A binder for this site has to cover a cluster of aromatic side chains while accommodating the acidic residues beside them, and carboxylates are costly to shield from water without a polar partner. The target is a DUF3368 domain-containing protein from Thiotrichaceae, and the binder is a 68-residue helical minibinder.

Target sequence: MIVVSNASPVIFLSKLGALELLAQCFDEVHIPEAVKTEIGDVVLPEFIQVTAISEFGQHYVSGAIGTLHAGELEAIWLTEEIDADLVILDDLRARQKAKSQNQTVTGILGILMFSKEKGFIEKATFAEYLDALVNVHGMWLSEKLLQKLKQ

Starting binder: MTELEKIFQRSVKEMRRILAKKTPEKKLRMGKKMGFYLGKILKKKGFSEEEIEATVKAFLEEVEKEAQ

Backbone model:
Amino acid sequence: MIVVSNASPVIFLSKLGALELLAQCFDEVHIPEAVKTEIGDVVLPEFIQVTAISEFGQHYVSGAIGTLHAGELEAIWLTEEIDADLVILDDLRARQKAKSQNQTVTGILGILMFSKEKGFIEKATFAEYLDALVNVHGMWLSEKLLQKLKQ
Amino acid sequence: MTELEKIFQRSVKEMRRILAKKTPEKKLRMGKKMGFYLGKILKKKGFSEEEIEATVKAFLEEVEKEAQ
Repeated sequence: MIVVSNASPVIFLSKLGALELLAQCFDEVHIPEAVKTEIGDVVLPEFIQVTAISEFGQHYVSGAIGTLHAGELEAIWLTEEIDADLVILDDLRARQKAKSQNQTVTGILGILMFSKEKGFIEKATFAEYLDALVNVHGMWLSEKLLQKLKQ
Repeated sequence: MTELEKIFQRSVKEMRRILAKKTPEKKLRMGKKMGFYLGKILKKKGFSEEEIEATVKAFLEEVEKEAQ
């Protein structure tokens, strides 16, 4: 399974020291160049490939700047360009754009849930990561949903 | 070789590389998007509307051949 990721999932997992979850979940992990630029000095494990979009894609992105961030637009274009199976996006508008182009979308919460389901992380670790989503990453989750997911 | 012809040949070569392992349906879908953005590339470089139209048409014909 080939995935393209936006910056926020990589930054979040890096802060947790959990980037290897991406290698457990996926066979190939790509980030576009704009995402690499956005994450700055974060040290990336070798399995994360920085993949350039074509000149066609560069004009797609430049024409759409202001509607979404460059990293999100590059991720959406790259997903089609390399035939990725999945794109990781958390912003609602970015997710809607990807879905409108028949792309399969997940988010950081979906990655954590899959990791728990597959046994890559234990229930207690999963609960800790959920709290970090809310308290450190700033993702909004209702208290009802948060307690349900921790069960 | 003119600048326009160089851009066209480079674009066709890159299109073939990107589309090579896609299904015919995906080749046509992605190839049409590439043709649209080739038009934007040419417009930004200052080519006439007539030159843009002819070049994009020729590019889309190459996409059709790739998808067969």

The aromatic cluster comprises target F56, H59, Y60 and W77, and the acids are target E55, E80, E81 and D83. Target residues are called so throughout; all others belong to the binder. Every structure here is a model, and every verdict on binding is a prediction drawn from scoring the modeled interface, with nothing measured. Each variant is built on, and compared with, the best design so far, called the working design.

## Variant 1: S11R and M34R

S11 on helix 1 and M34 on helix 2 both rest against target F56. Turning both into arginine is predicted to impair binding severely, and the complex no longer has a reliable modeled arrangement. Two long, charged side chains probably cannot be accommodated around the same ring, although either might be enough to cause the damage. The starting sequence remains the working design.

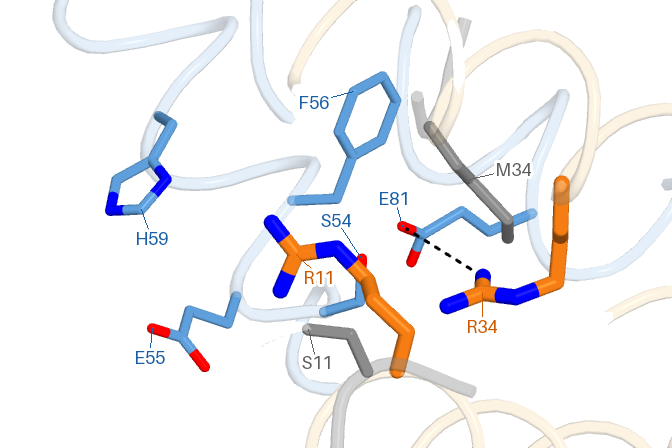
S11R and M34R near target E55, F56 and H59, with old side chains in gray, new ones in orange and target residues in blue. Throughout, dashed lines are the polar contacts of just the one model drawn; a bond that most other predictions lack is treated as absent in the text.

## Variant 2: K22Y

K22, in the loop after helix 1, hydrogen-bonds to the backbone of target E80 and E81. With tyrosine here, the variant underperforms in silico and is dropped. Y22 keeps those hydrogen bonds and leans on target D83, while K26 gains a bond to the backbone of target E80. However, M30 leaves target E81, and K33 loses its packing and salt bridge with target E80. These mixed changes offer no clear cause.

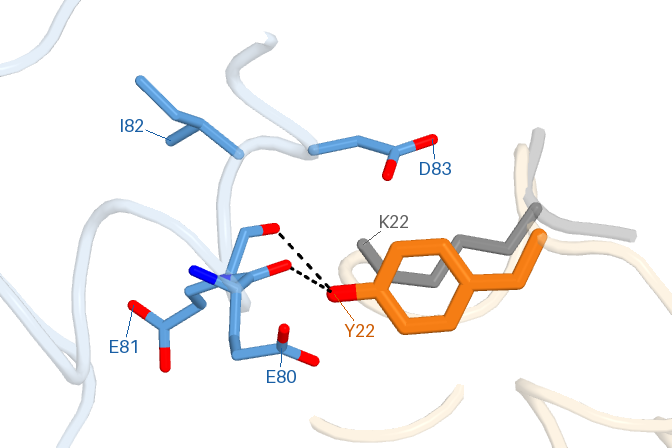
K22Y beside target E80, E81, I82 and D83.

## Variant 3: E14Y

E14 on helix 1 lies against target S54 and F56. Replacing it with tyrosine gives a design that is far inferior by the score, with no dependable placement on the target. This single mutation shows that the position is sensitive even though the glutamate makes no salt bridge to the target. The ring may be too bulky, or the charge may help organize the binder's own basic residues.

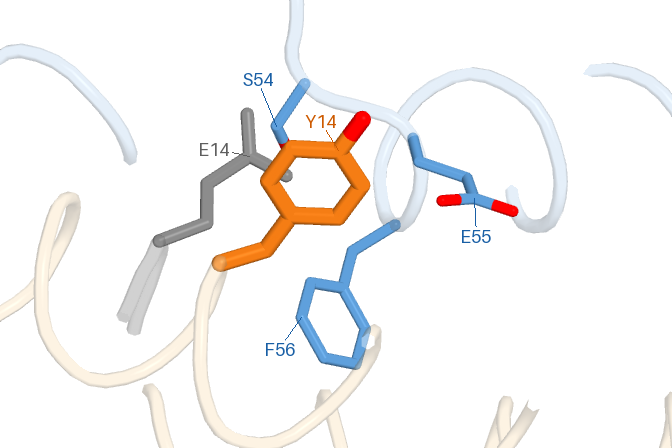
E14Y with target S54, E55 and F56.

## Variant 4: I41K and F59W

I41 on helix 2 touches target E55 and H59, while F59 on helix 3 meets target F56. Lysine and tryptophan in their places leave predicted binding about unchanged, so neither is kept. K41 forms a salt bridge with target E55 and still touches target H59. W59 stays on target F56, but Y37 loses contact with that ring. The new ion pair and the lost packing may offset each other.

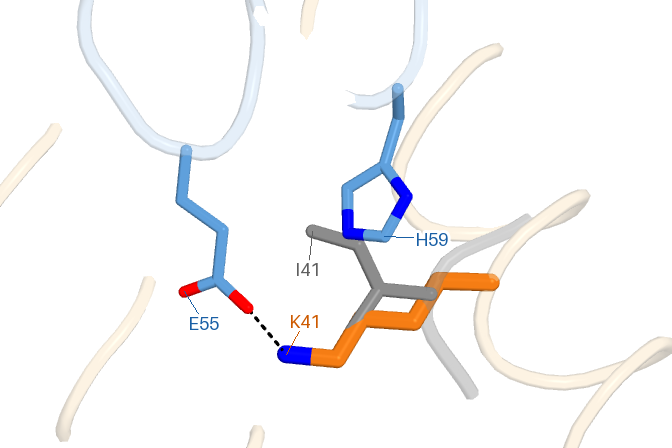
I41K next to target E55 and H59.

## Variant 5: M34F and Y37F

Both mutations are on helix 2, where M34 contacts target F56 and Y37 spans the whole aromatic cluster. The pair is predicted to impair binding and is set aside. F37 keeps the tyrosine's partners and F34 adds target W77, but M30 comes away from target W77 and E81, and K33 stops packing against target E80. The ring at 34 may crowd its neighbors, though the missing hydroxyl at 37 could also matter.

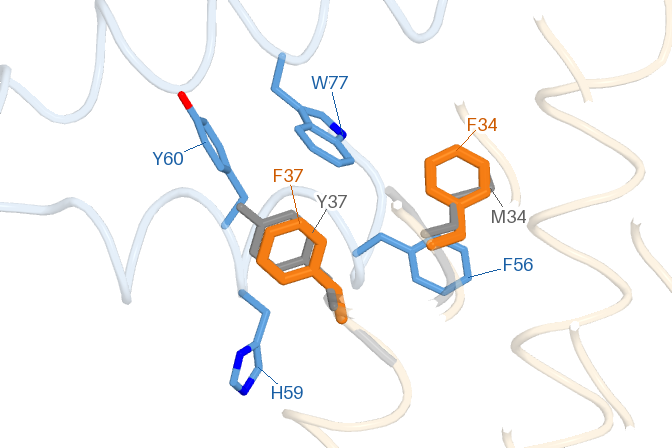
M34F and Y37F among target F56, H59, Y60 and W77.

## Variant 6: M34Q and K44A

Here M34, on target F56, becomes glutamine, and K44, which only grazes target H59 from farther along helix 2, becomes alanine. This variant outperforms the starting binder in silico and becomes the working design. Q34 still lies against target F56 and A44 remains marginal, so these contacts do not explain the gain. Glutamine offers roughly methionine's reach with a neutral polar tip, and alanine favors a helix, but neither mutation can be credited alone.

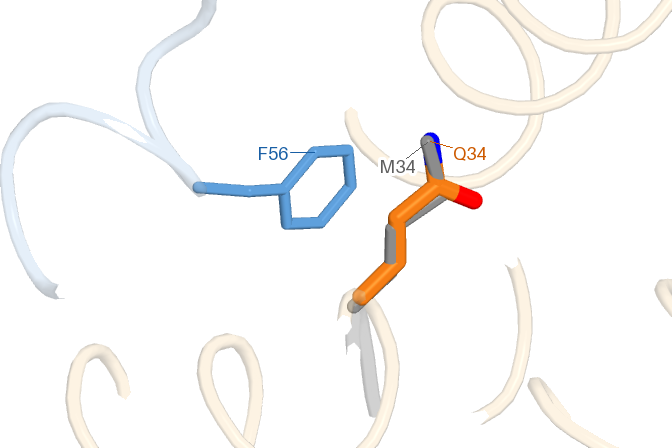
M34Q against target F56.

## Variant 7: I18V and K33Y

In the working design, I18 on helix 1 touches target F56 and E81. K33 on helix 2 lies along target W77 and E80, pairs with the latter's charge and hydrogen-bonds to target Q101. Valine and tyrosine at these positions underperform badly in silico, leaving no trustworthy model of the complex. A shorter side chain at 18 could loosen the packing, while a rigid ring at 33 is unlikely to reproduce lysine's reach to polar partners.

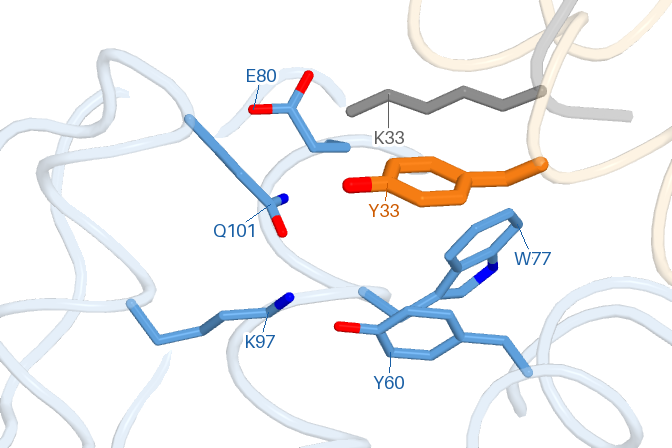
K33Y with target Y60, W77, E80, K97 and Q101.

## Variant 8: R10L and E14L

Leucine replaces two charged residues on helix 1: R10, which forms a salt bridge with target E55, and E14, which contacts target F56. The change is predicted to impair binding greatly, and the binder's position becomes uncertain. Leucine cannot supply the salt bridge, and the result also fits the sensitivity already seen at 14. Extra hydrophobic surface near an aromatic ring is apparently not enough to compensate.

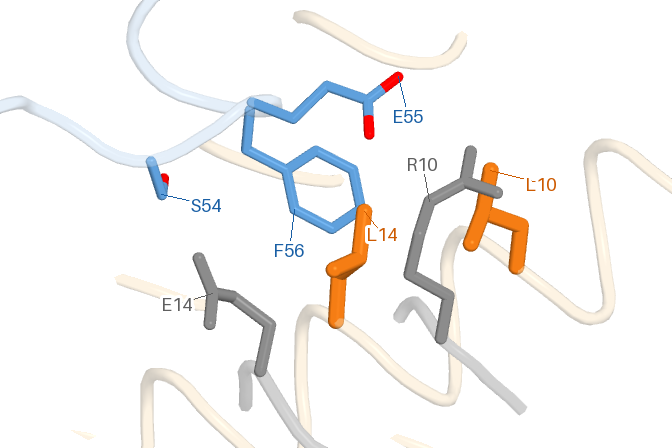
R10L and E14L near target S54, E55 and F56.

## Variant 9: M30F

M30 on helix 2 sits against target W77, E80 and E81. Phenylalanine here is superior by the score and joins M34Q and K44A in the working design. F30 has the same partners, and K22 gains a salt bridge to target D83. A broad, rigid ring plausibly covers the tryptophan and the glutamates' methylene groups better than methionine does, with less flexibility to give up.

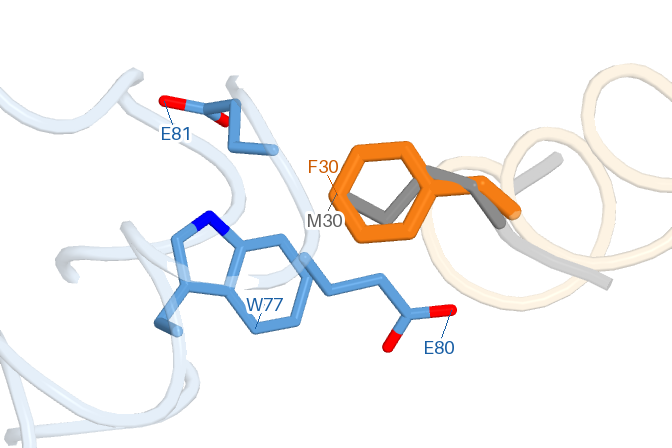
M30F against target W77, E80 and E81.

## Variant 10: K22M and Q34L

K22 now bonds to the backbone of target E80 and E81 and pairs with target D83, while Q34 contacts target F56. With methionine and leucine substituted, the variant is about level by the score, and the working design stands. M22 keeps only packing against target D83, L34 reaches target W77 as well as F56, and K33 no longer packs against target E80. Either the polar bonds at 22 contribute little, or the added nonpolar contact makes up for them.

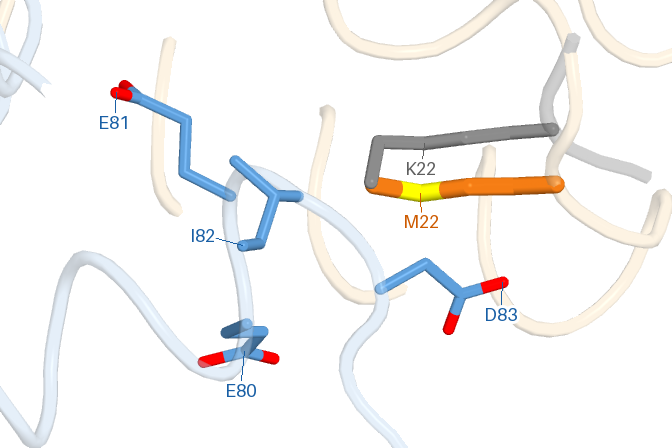
K22M alongside target E80, E81, I82 and D83.

## Variant 11: E14N and F59V

E14 and F59 approach target F56 from helices 1 and 3. Shortening them to asparagine and valine makes the design far inferior by the score. No convincing complex emerges, so there are no new contacts to interpret. Both side chains may fall short of the ring, and valine could also leave a gap between the binder's helices.

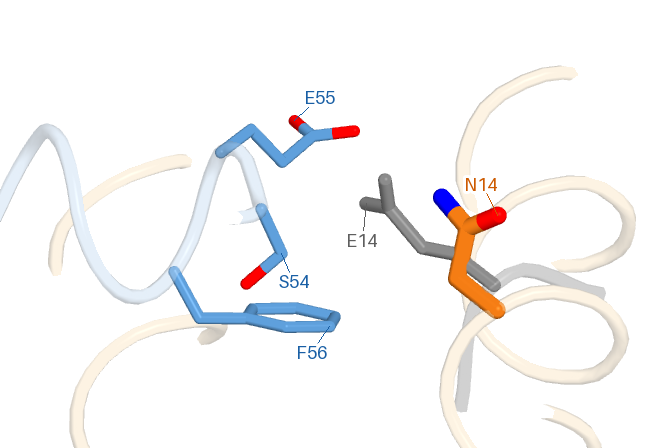
E14N beside target S54, E55 and F56.

## Variant 12: E14F and F30L

This variant puts a ring in place of E14, next to target F56, and removes the ring of F30, which covers target W77, E80 and E81. It underperforms by a wide margin in silico and cannot be placed reliably on the target. The result resembles that of E14Y, so position 14 could account for it, and leucine at 30 cannot be judged separately.

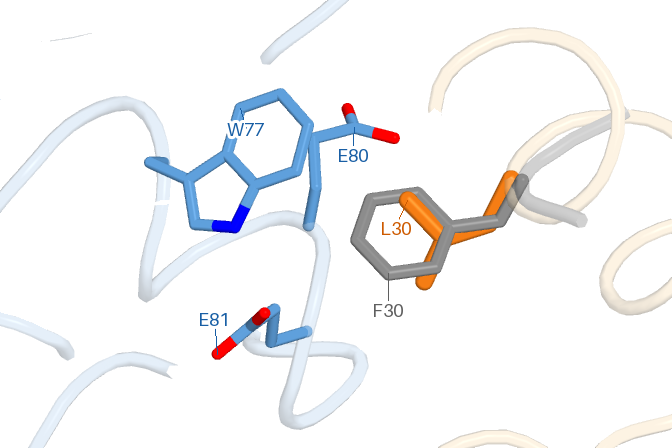
F30L with target W77, E80 and E81.

## Variant 13: Y37L

Y37 reaches from helix 2 to target F56, H59, Y60 and W77. Leucine at this position alone is predicted to impair binding sharply. L37 touches the same residues, but I41 loses a contact it had with target F56, and E14 ends up near the like charge of target E55. The smaller, branched side chain probably fills the aromatic cluster less well and lets the helices shift. Keeping the same partners does not guarantee the same fit.

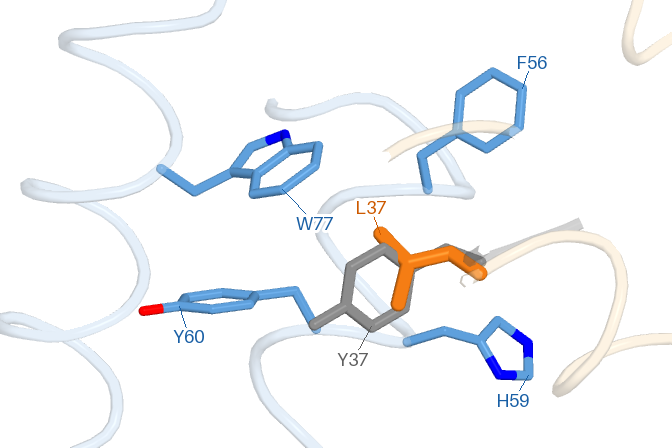
Y37L amid target F56, H59, Y60 and W77.

## Variant 14: E14W and K33H

E14 rests on target F56, and K33 both packs and forms a salt bridge with target E80. Tryptophan and histidine in their places are much inferior by the score, and the modeled docking is unreliable. Another large ring at 14 is a likely cause. Histidine, shorter than lysine and mostly uncharged, would also be a poor partner for the carboxylate.

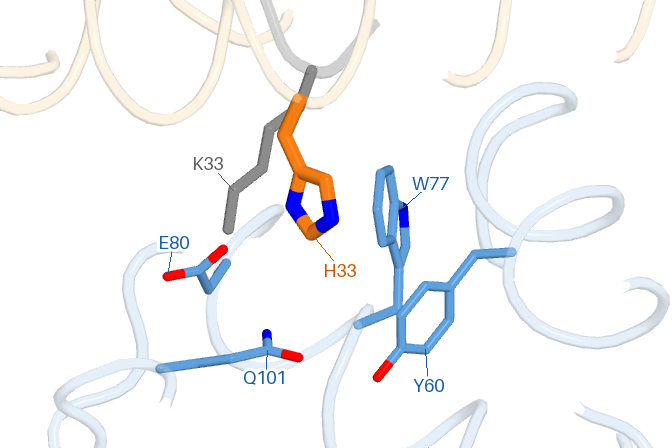
K33H near target Y60, W77, E80 and Q101.

## Variant 15: M15W and Q34D

M15 on helix 1 only brushes target F56, whereas Q34 lies directly against it. Mutating them to tryptophan and aspartate is predicted to impair binding heavily, with no well-defined complex remaining. Aspartate would hold a charge close to a nonpolar ring on an already acidic surface, and tryptophan may not fit in methionine's space. The two effects cannot be separated here.

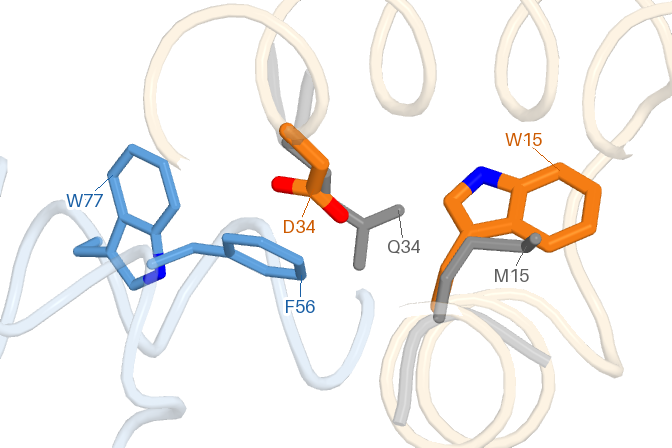
M15W and Q34D with target F56 and W77.

## Variant 16: F30K and Y37N

F30 covers target W77, E80 and E81, and Y37 spans the aromatic cluster. With lysine and asparagine replacing them, the design underperforms drastically in silico and finds no credible position on the target. Lysine might seem suited to the nearby glutamates, but removing both rings probably strips helix 2 of its main packing surface.

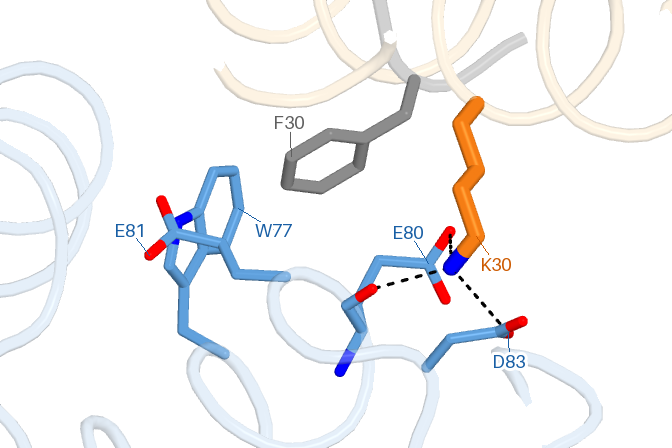
F30K beside target W77, E80, E81 and D83.

## Variant 17: R10H and Q34F

R10 supplies the salt bridge to target E55, and Q34 sits on target F56. The variant carrying histidine and phenylalanine is far inferior by the score. H10 hardly reaches target E55. F34 adds target W77, but packing is lost between K33 and target E80 and between I41 and target F56. As in variant 5, a ring at 34 may displace its neighbors, here compounded by the missing salt bridge.

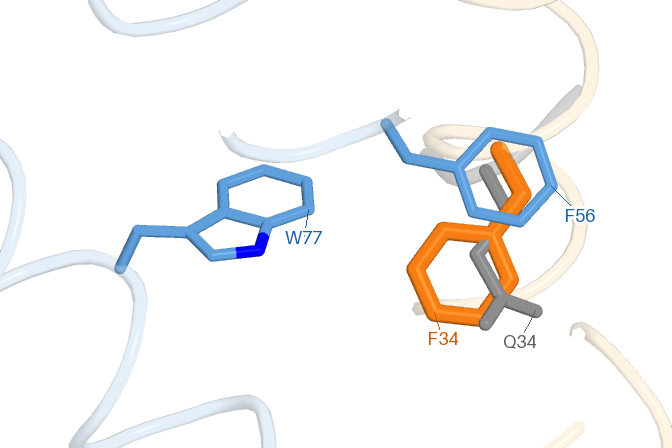
Q34F next to target F56 and W77.

## Variant 18: L19N and K22F

L19 on helix 1 has no consistent contact with the target, while K22 engages target D83 and the backbone of target E80 and E81. Asparagine and phenylalanine here are predicted to improve binding, and both enter the working design.

N19 still has no steady partner, and F22 lies against target E81 and D83. K26 gains a salt bridge and a backbone hydrogen bond with target E80, as K33 lets go of that residue. The ring may provide packing while K26 takes over the polar work. Yet K22Y caused a similar rearrangement and underperformed, so the difference could lie in the hydroxyl, in L19N or in the mutations adopted since.

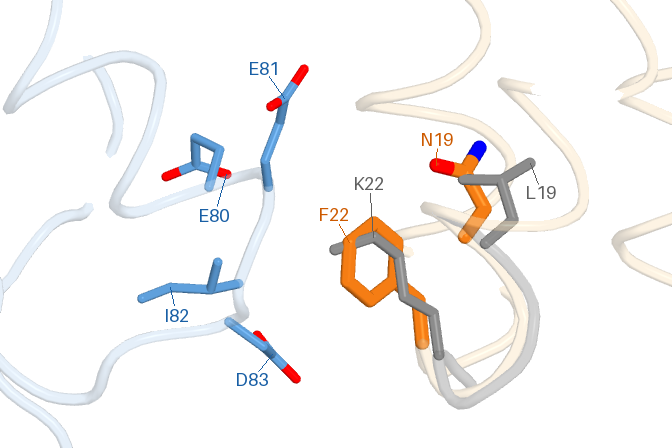
L19N and K22F with target E80, E81, I82 and D83.

## Variant 19: F30R and F59L

F30 contacts target W77, E80 and E81, and F59 contacts target F56. Exchanging them for arginine and leucine gives a variant that greatly underperforms in silico and is discarded. L59 still reaches target F56, but R30 retains only target E80. I41 leaves target F56, and E14 picks up target S54 and the backbone of target E55 while nearing that glutamate's charge. Lost coverage of target W77 is a plausible cause, though the smaller residue at 59 may contribute.

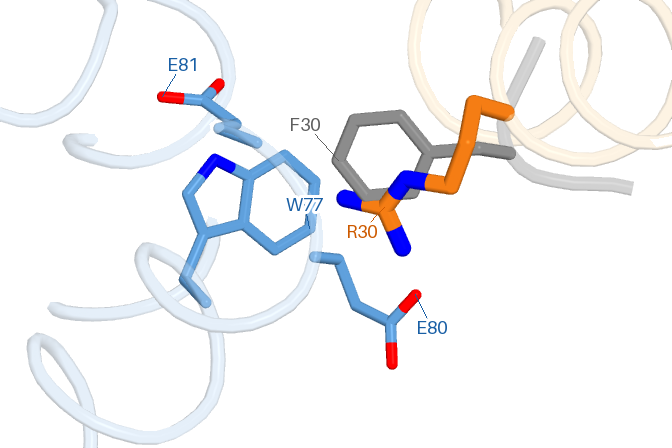
F30R near target W77, E80 and E81.

## The resulting design

The best design overall is variant 18, which carries L19N, K22F, M30F, M34Q and K44A and is far superior to the starting binder by the score.

Final binder: MTELEKIFQRSVKEMRRINAKFTPEKKLRFGKKQGFYLGKILKAKGFSEEEIEATVKAFLEEVEKEAQ

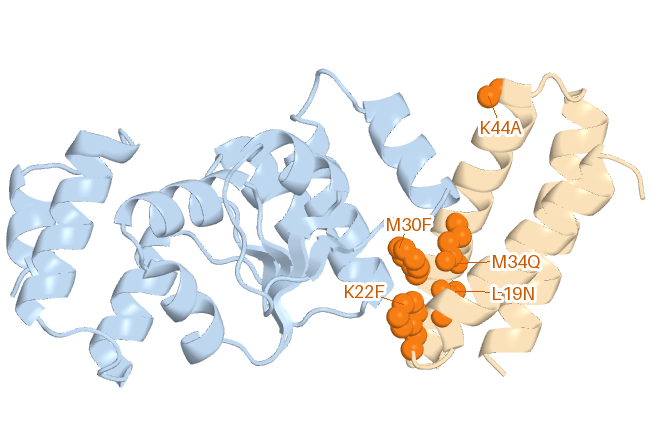
The whole final complex, with the target in pale blue, the binder in pale orange and side chains that differ from the start as orange spheres.

## What this target wants

The predictions favor aromatic side chains at two positions on helix 2: Y37 across target F56, H59, Y60 and W77, and F30 over target W77, E80 and E81. Single mutations support both, since tyrosine beats leucine at 37 and phenylalanine beats methionine at 30. Target F56 is further surrounded by S11, E14, Q34, I41 and F59. Among these, glutamate is the choice at 14, where every variant with a replacement fares far worse. Position 34 appears to suit a neutral side chain of moderate size.

For the target's acids, the models favor R10 opposite target E55, K26 with target E80 and D83, and R29 with target E80, leaving K33 to hydrogen-bond to target Q101. Position 22 need not be charged, and phenylalanine there is favored in combination with N19.

The changes to avoid, on evidence that comes mostly from paired mutations, are charge at 30 or 34, a ring at 14, 33 or 34, added bulk at 11 or 15, and loss of R10 or of the ring at 37. Overall, the predictions favor close, uncrowded packing over the aromatic cluster, with long basic side chains meeting the carboxylates around it.